The target is a DUF6894 family protein from Phenylobacterium sp., or possibly one domain of it.

Target sequence: MPKFYFHTQDGHVTHDEDGTILPNLASARREAVRISCQMLRMREDEFWLTRSWQMTVTDEVGLVLFPIDVAAHLSPAVAGTLP

Starting nanobody (VHH) binder, numbered sequentially like the target: QVQLQESGGGLVQPGGSLRLSCAASGFTYMITKMRWYRQAPGEEREFVAFINVLTDSINYADSVKGRFTISRDNGKNTLYLQMNSLKPEDTAVYFCVADDYRDPRSWGQGTQVTVSS

Folding the sequences together gives this model.
């Protein structure tokens, strides 16, 4: 079965050294979403420091299969009123 | 840094069972993954089992699949390895390993498992 690597960035790059064996790309997409959701949930306040979260999923040879990008954008109307 | 303490090792006859435990304590930021590795005398450390704490995805080495079960305690940072149908080839020191987000990987001191007649 193929191995997938889930690299993350939220102001600092965290490299996935060992990877995870999953049956196929569809499974890797589901795993990527599940990891990202849990990381964002557990780091709710830290997310707002940079307002971005990125995951890059690769195969065993480093080929990028897909990214996941999560970003928040403040409107001009509220940017000056936040603490 | 997380501190890991293994227990449950011992001497067992072939075909027997053991359950290893790994208690995680100390200051942790966010444990994301936990593993069991083993090392037999004169050999390199060998992967045994893995669990992603965030997703509950589990991987096993082919040599233990169907005989070993990794699990964790819902209310505590305790990792388990249930080892059934033990063989002499399973004789090794078993290490608990934890990945804490952005921190270096942490290893326990190991617990000896010996399978012999």
């Amino acid at each position: 079965m193929p191995k997938f690597y889930f690299h993350t960035q939220d102001g600092h790059v965290t490299h996935d050294e060992d990877g995870t064996i999953l049956p196929n790309l569809a499974s890797a997409r589901r795993e990527a979403v599940r990891i990202s959701c849990q990381m964002l949930r557990m780091r709710e306040d830290e997310f707002w420091l940079t307002r971005s979260w990125q995951m890059t999923v690769t195969d065993e040879v480093g080929l990028v299969l897909f990214p996941i990008d999560v970003a928040a954008h403040l409107s001009p109307a509220v940017a000056g009123t936040l603490p | 840094q997380v501190q890991l303490q293994e227990s449950g090792g011992g001497l067992v006859q072939p075909g027997g069972s053991l359950r290893l435990s790994c208690a995680a304590s100390g200051f942790t930021y966010m444990i994301t993954k936990m593993r069991w590795y083993r090392q037999a005398p004169g050999e390199e450390r060998e992967f045994v089992a893995f669990i992603n704490v965030l997703t509950d995805s589990i991987n096993y080495a082919d040599s233990v699949k169907g005989r070993f079960t990794i699990s964790r305690d819902n209310g505590k940072n305790t990792l388990y390895l249930q080892m059934n149908s033990l063989k002499p080839e399973d004789t090794a020191v078993y290490f608990c390993v934890a990945d804490d987000y952005r921190d270096p990987r942490s290893w326990g001191q190991g617990t000896q498992v010996t399978v012999s007649s």

Every structure and binding outcome described here comes from computation rather than experiment.

## Step 1: N59S

Binder Asn59, in CDR2, packs against target Ile21 and hydrogen-bonds to its backbone. Under N59S, the predicted affinity of this binder moves sharply downward. The variant has no reliable docked model, so its contacts are unknown. Serine is also polar, but probably too short to reach the backbone of this target loop. The starting design remains the current lead.

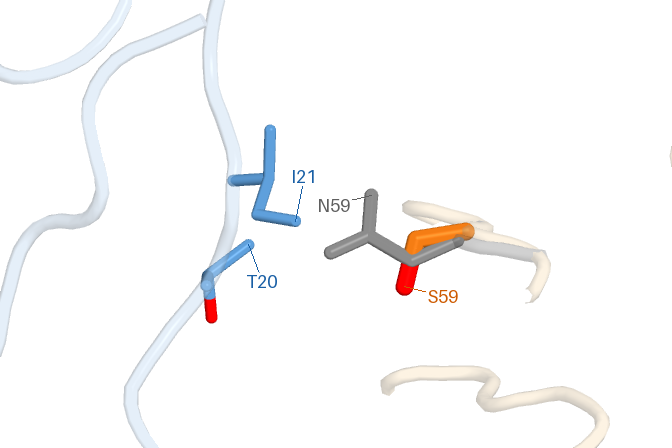
N59S laid onto the earlier design's pose near target Thr20 and Ile21, with the old side chain gray, the new one orange and target residues blue. In every panel, a dashed line is a polar contact in that particular model; some don't hold up in repeat predictions, and the text doesn't count them.

## Step 2: T55W

Binder Thr55, in CDR2, lies against the target's helical Glu31, Arg34 and Ile35, with a hydrogen bond to Glu31 and a backbone hydrogen bond to Arg34. The T55W change badly hurts predicted binding and is discarded. No dependable arrangement of the complex emerges. Tryptophan removes the hydroxyl and probably cannot fit where a compact threonine sits so close to the helix.

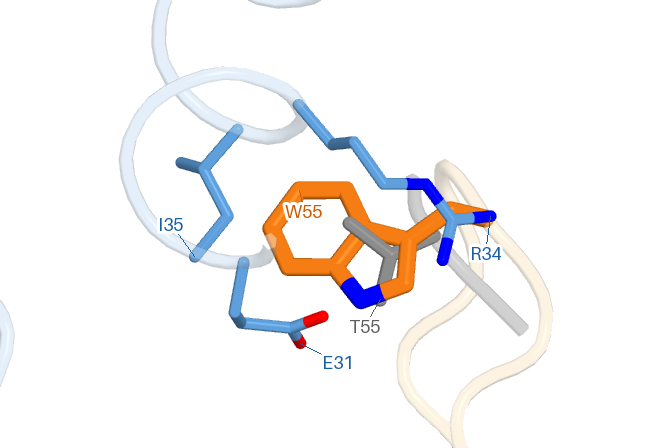
T55W laid onto the earlier design's pose, with target Glu31, Arg34 and Ile35.

## Step 3: L54W

The neighboring binder residue, Leu54, rests on target Gln38 and Met39. For the modelled complex, L54W is a strongly affinity-reducing change, and leucine stays. The binder's placement becomes uncertain. Although tryptophan is largely hydrophobic, its broad, rigid ring may need more room than this helical surface offers.

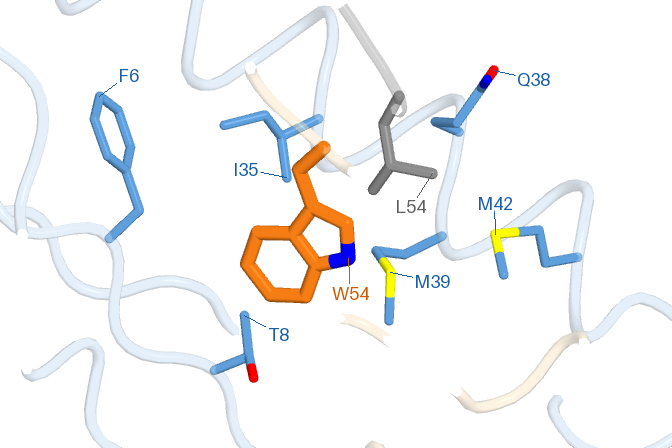
L54W, with target residues including Ile35, Gln38, Met39 and Met42.

## Step 4: Y101H

Binder Tyr101, in CDR3, hydrogen-bonds to target Asp10 and packs against Thr14, Met39 and Arg43, linking loop and helix. Under Y101H, computed affinity falls steeply, and the current lead stands. The variant cannot be positioned with confidence. Histidine's smaller, more polar ring probably cannot both cover Met39 and reach Asp10.

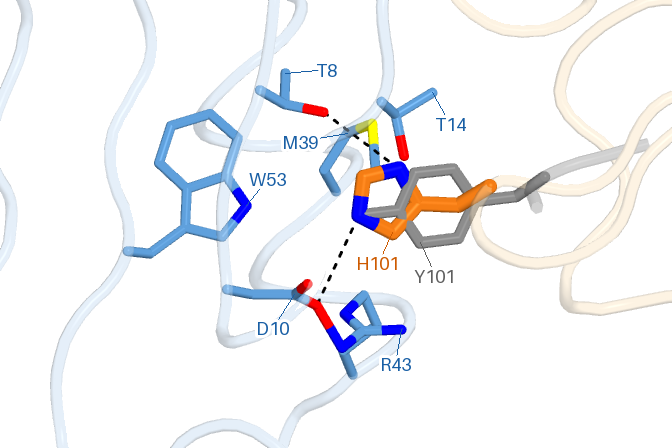
Y101H, with target residues including Asp10, Thr14, Met39 and Arg43.

## Step 5: R105E

Binder Arg105, in CDR3, forms a salt bridge with target Asp18. The R105E change greatly hurts predicted binding and is not kept. No trustworthy pose is available, but the charges suggest a reason. Glutamate would turn attraction into repulsion at an acidic target loop that already has the binder's Asp99 nearby.

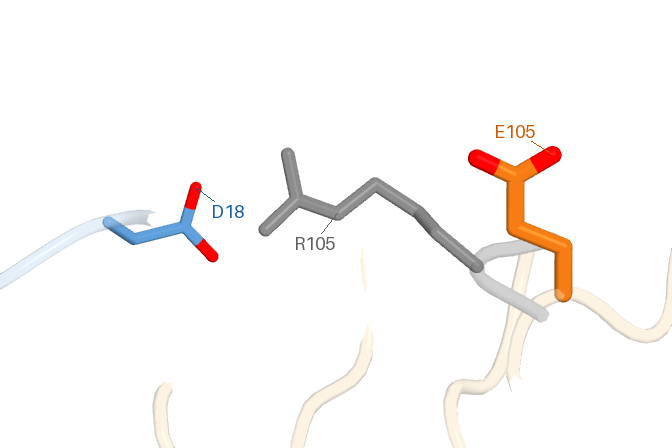
R105E, with target Asp18.

## Step 6: N52S

Binder Asn52, in CDR2, only grazes target Glu31 and Ile35. In the modelled complex, N52S is an affinity-reducing change, so asparagine is retained. Ser52 makes no consistent target contact, while binder Tyr101 gains a backbone hydrogen bond to target Thr14. These contacts do not readily explain the loss; asparagine may help shape the loop carrying Leu54 and Thr55.

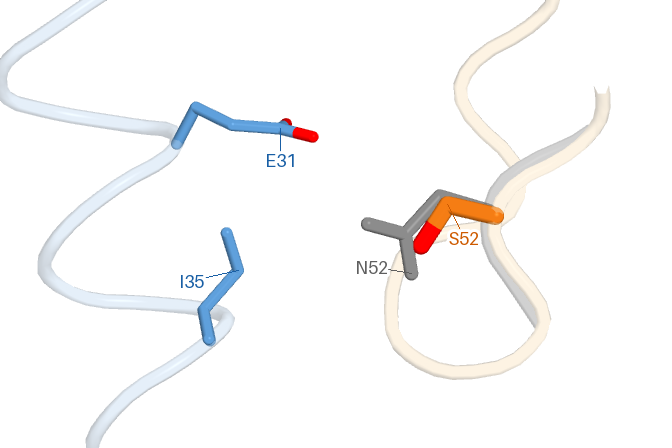
N52S, with target Glu31 and Ile35.

## Step 7: F50S

Binder Phe50, at the start of CDR2, makes only marginal contact with target Thr20. Under F50S, predicted affinity moves far downward, and the change is dropped. The complex no longer has a well-defined pose. So light a contact hardly accounts for this, and the aromatic ring may also support neighboring binder side chains.

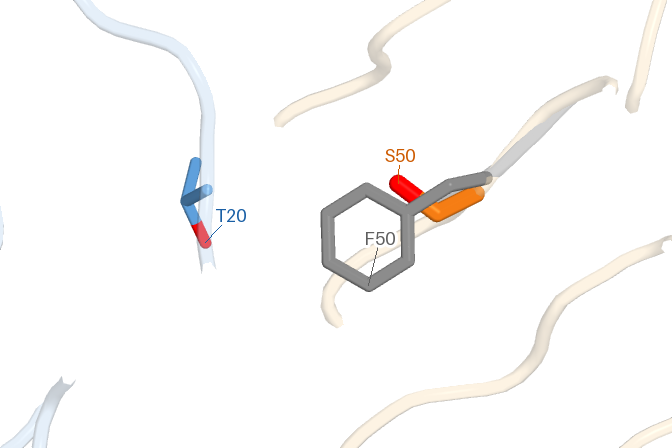
F50S, with target Thr20.

## Step 8: M30I

Binder Met30, in CDR1, packs against target Met39, Met42 and Arg43. The M30I change helps predicted binding, and this variant becomes the current lead. Ile30 keeps the same partners, while binder Tyr29 now packs against target Arg43 and Glu46 and gains a hydrogen bond to Glu46. Isoleucine still suits the nonpolar methionine patch, and its branched, less flexible side chain may settle CDR1 so that Tyr29 engages more fully.

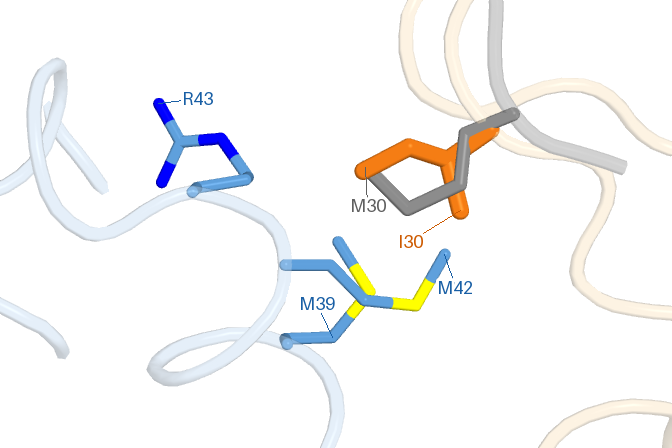
M30I, with target Met39, Met42 and Arg43.

## Step 9: Y101P

In the current lead, binder Tyr101 hydrogen-bonds to target Asp10 and packs against Asp10, Thr14, Met39, Arg43 and Trp53. For the binder in complex with the target, Y101P is predicted to be a severely affinity-reducing change, and it is set aside. No credible docking results. Like histidine, proline lacks tyrosine's reach, and it may also distort CDR3 by restricting the backbone.

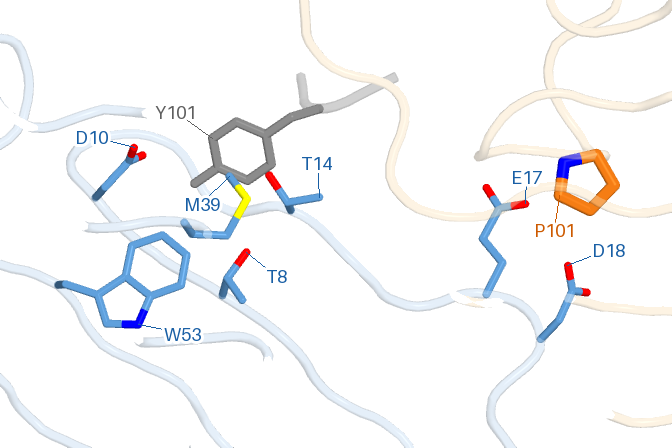
Y101P laid onto the earlier design's pose, with target residues including Asp10, Thr14, Met39 and Trp53.

## Step 10: R35H

Binder Arg35, at the end of CDR1, packs against target Asp18 and forms a salt bridge with it. Under R35H, the predicted affinity of this binder moves upward, and the current lead now carries M30I/R35H. His35 only brushes Asp18, but binder Lys33, already paired with target Asp16, gains a salt bridge to Asp18. Binder Asn59 also gains packing against target Thr20. Asp18 thus keeps its positive partners, and removing a long arginine may relieve crowding and let the target loop seat better.

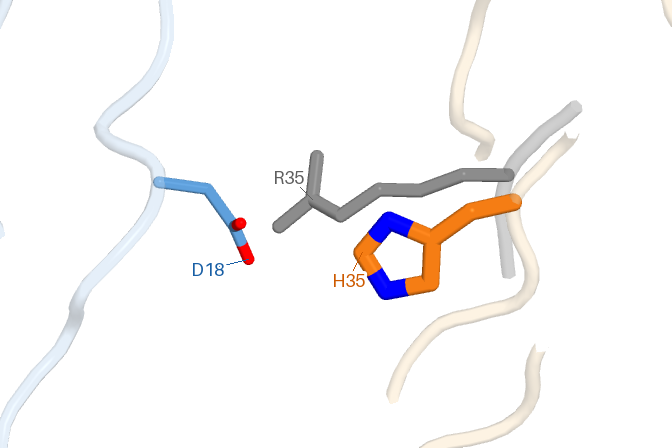
R35H, with target Asp18.

## Step 11: T55N

Binder Thr55 still packs against target Glu31, Arg34 and Ile35, hydrogen-bonding to Glu31 and, through the backbone, to Arg34. The T55N change hurts computed binding severely, so threonine stays. The variant's pose is too uncertain to interpret. Asparagine is polar and far smaller than tryptophan, yet both fare badly, suggesting that the site favors threonine's particular shape, with a hydroxyl and a methyl close to the backbone.

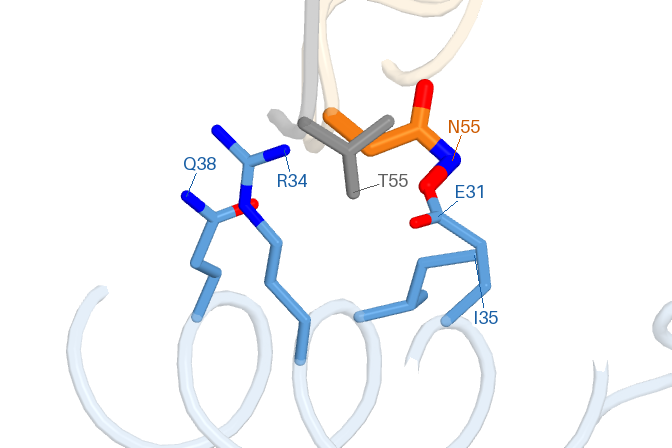
T55N, with target Glu31, Arg34, Ile35 and Gln38.

## Step 12: Y101S

Binder Tyr101 hydrogen-bonds to target Asp10 and lies against Asp10, Thr14, Met39 and Arg43. In the modelled complex, Y101S is an affinity-reducing change and is not adopted. Ser101 makes only glancing contact with target His12, Thr14, Met39 and Arg43, and binder Tyr29 loses its hydrogen bond to Arg43. A hydroxyl alone appears insufficient without the ring that positions it and supplies packing. The contacts do not explain why serine costs less than histidine did in an earlier design.

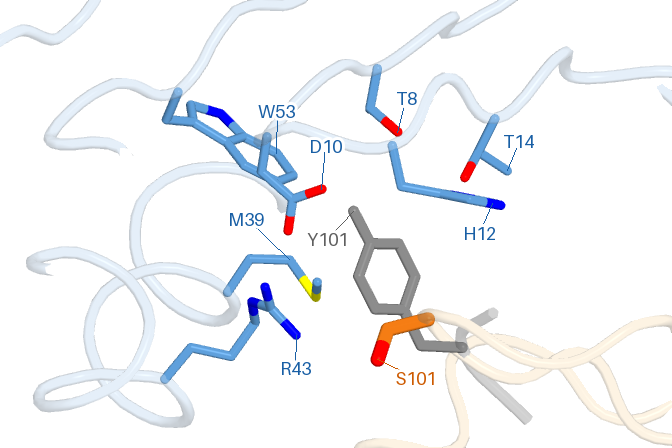
Y101S, with target residues including Asp10, His12, Thr14, Met39 and Arg43.

## Step 13: F50L

In the current lead, binder Phe50 packs against target Thr20. Under F50L, expected affinity moves downward, and phenylalanine is kept. Leu50 rests against target Asp18 instead, a less natural partner for a nonpolar side chain. Together with the larger loss for serine, this suggests that hydrophobic bulk helps here and that the flat ring fits best of the residues tried.

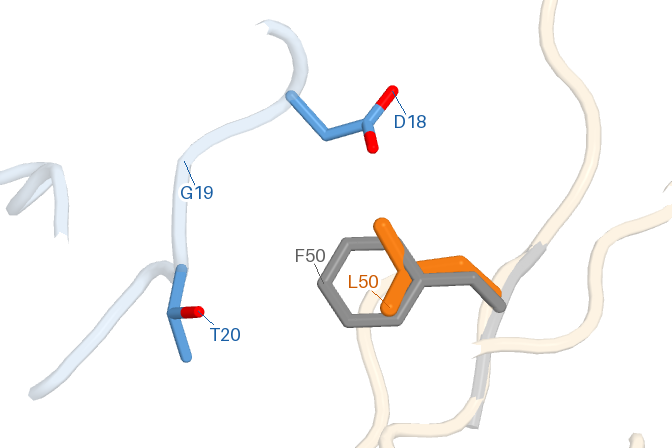
F50L, with target Asp18, Gly19 and Thr20.

## Step 14: S57G

Binder Ser57, in CDR2, hydrogen-bonds to target Glu31. The S57G change hurts predicted binding, leaving the current lead in place. Gly57 has no persistent contact with the target. The likely cost is the missing hydroxyl, which joins binder Thr55 in engaging the Glu31 carboxylate, although glycine may also loosen the loop.

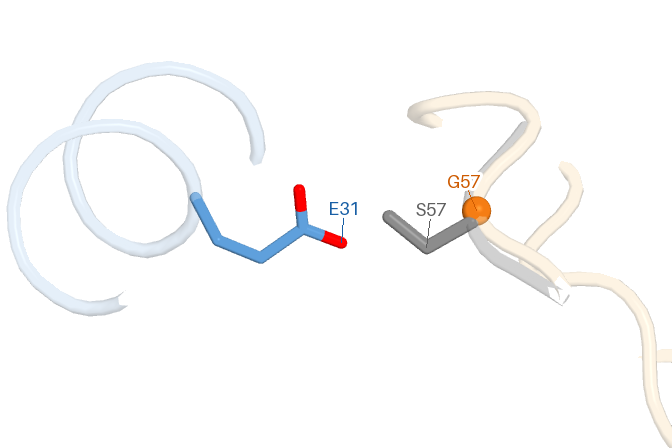
S57G, with target Glu31.

## Step 15: N59D

Binder Asn59 now packs against target Thr20 and Ile21 and hydrogen-bonds to the Ile21 backbone. For the modelled complex, N59D is a strongly affinity-reducing change and is discarded. Asp59 retains only the packing on Ile21, while binder Phe50 gains contact with target Asp18. Aspartate matches asparagine in size but cannot donate a side-chain hydrogen bond, and it adds negative charge near an acidic loop. With the serine result, this points to a need for a donor of suitable length.

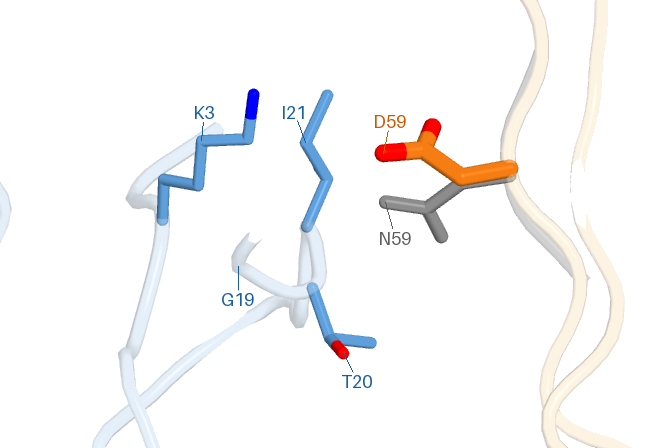
N59D, with target Lys3, Gly19, Thr20 and Ile21.

## Step 16: I30K

Binder Ile30 covers target Met39, Met42 and Arg43. Under I30K, predicted affinity drops sharply, and isoleucine remains. Lys30 packs only against Met42, and binder Tyr29 loses its packing on Arg43 and its hydrogen bonds to Arg43 and Glu46. Binder Thr32 and Tyr101 gain contact with Met42, and Tyr101 hydrogen-bonds to Glu46, but these additions do not compensate. A positive charge probably suits neither the methionine patch nor the adjacent Arg43.

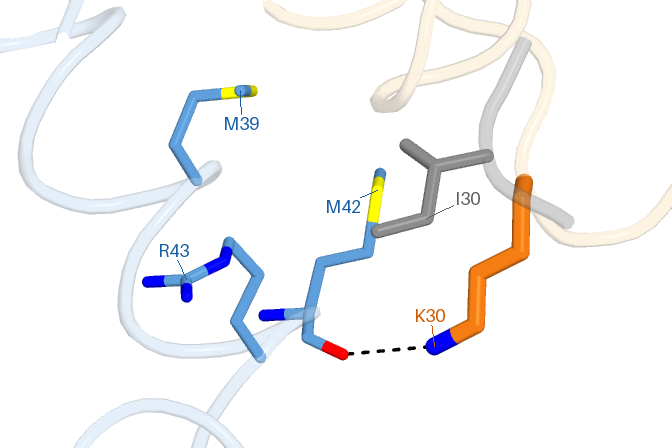
I30K, with target Met39, Met42 and Arg43.

## Step 17: R102D

Binder Arg102, in CDR3, forms a salt bridge with target Asp10, hydrogen-bonds to its backbone and packs against His12, while lying close to the like-charged target Arg43. The R102D change hurts modelled binding and is not carried forward. Asp102 forms a salt bridge with Arg43 but gives up Asp10 and His12. Binder Tyr29 also loses its hydrogen bond to Arg43, and binder Tyr101 its packing on target Thr14. Arginine's hold on the target loop seems to outweigh the nearby repulsion.

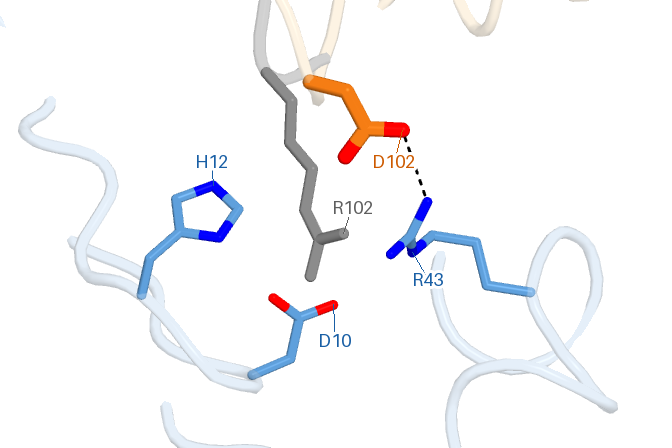
R102D, with target Asp10, His12 and Arg43.

## Step 18: L54V

Binder Leu54 sits against target Gln38 and Met39. For the binder in complex with the target, L54V is predicted to be an affinity-reducing change, so leucine is retained. Val54 keeps Gln38 but exchanges Met39 for Met42. Because the much larger tryptophan also lowers predicted affinity, the site probably favors an intermediate side chain that reaches Met39 without crowding the helix.

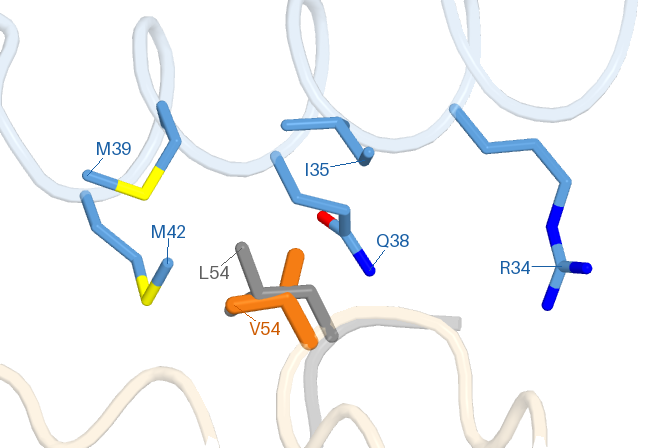
L54V, with target residues including Gln38, Met39 and Met42.

## Step 19: Y29F

Binder Tyr29, in CDR1, hydrogen-bonds to target Arg43 and Glu46 and packs against Arg43. Under Y29F, predicted affinity moves steeply downward, and the current lead is unchanged. Phe29 makes no lasting target contact. Binder Tyr101 loses packing on target Asp10 and Thr14, while binder Leu54 gains contact with Met42. Since only the hydroxyl is removed, its hydrogen bonds probably hold the ring against these charged residues and help orient the wider interface.

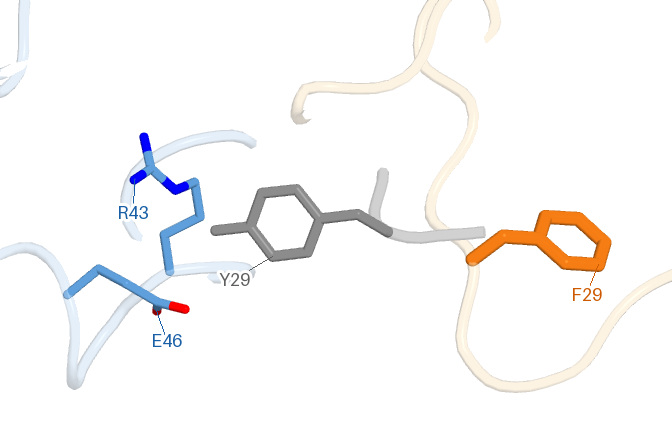
Y29F, with target Arg43 and Glu46.

## Final design and target preferences

The best design overall is M30I/R35H, with a confidently modelled interface and far better predicted binding than the starting nanobody.

Final sequence: QVQLQESGGGLVQPGGSLRLSCAASGFTYIITKMHWYRQAPGEEREFVAFINVLTDSINYADSVKGRFTISRDNGKNTLYLQMNSLKPEDTAVYFCVADDYRDPRSWGQGTQVTVSS

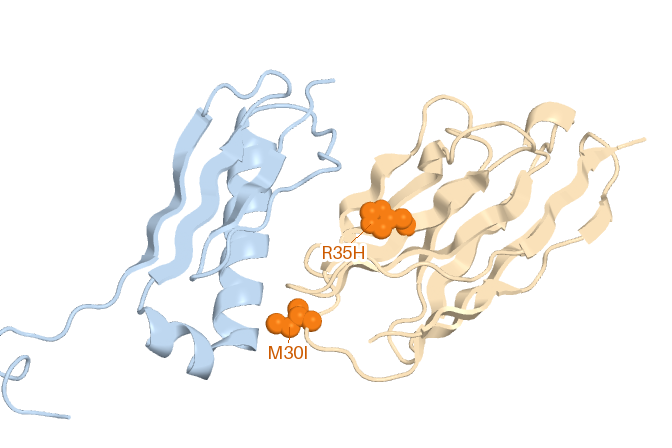
The whole final complex, with the target pale blue, the binder pale orange and the changed side chains, Ile30 and His35, as orange spheres.

Along the target's helical surface, the predictions favor closely fitted side chains. Around target Met39, these are medium-sized nonpolar residues, isoleucine at binder position 30 and leucine at 54. Hydroxyl groups serve the charged residues on either side: binder Tyr29 for target Arg43 and Glu46, and binder Thr55 and Ser57 for target Glu31. Binder Tyr101 links this surface to target Asp10 and appears to need both its ring and its reach.

At the target's acidic loops, the predictions favor well-placed positive charge, with binder Arg102 facing Asp10 and Arg105 facing Asp18. Binder Lys33 pairs with target Asp16 and Asp18, although no step varies it. Position 35 does better with histidine than arginine, so a salt bridge is not always worth keeping. Target Thr20 and Ile21 are best met by binder Phe50 and the neutral donor Asn59, and binder Asn52 is preferred over serine despite its light contact.

The predictions disfavor tryptophan at binder positions 54 and 55, lysine at 30, acidic residues at 59, 102 and 105, smaller side chains at 50, 54, 59 and 101, and loss of the hydroxyl at 29, 55 or 57.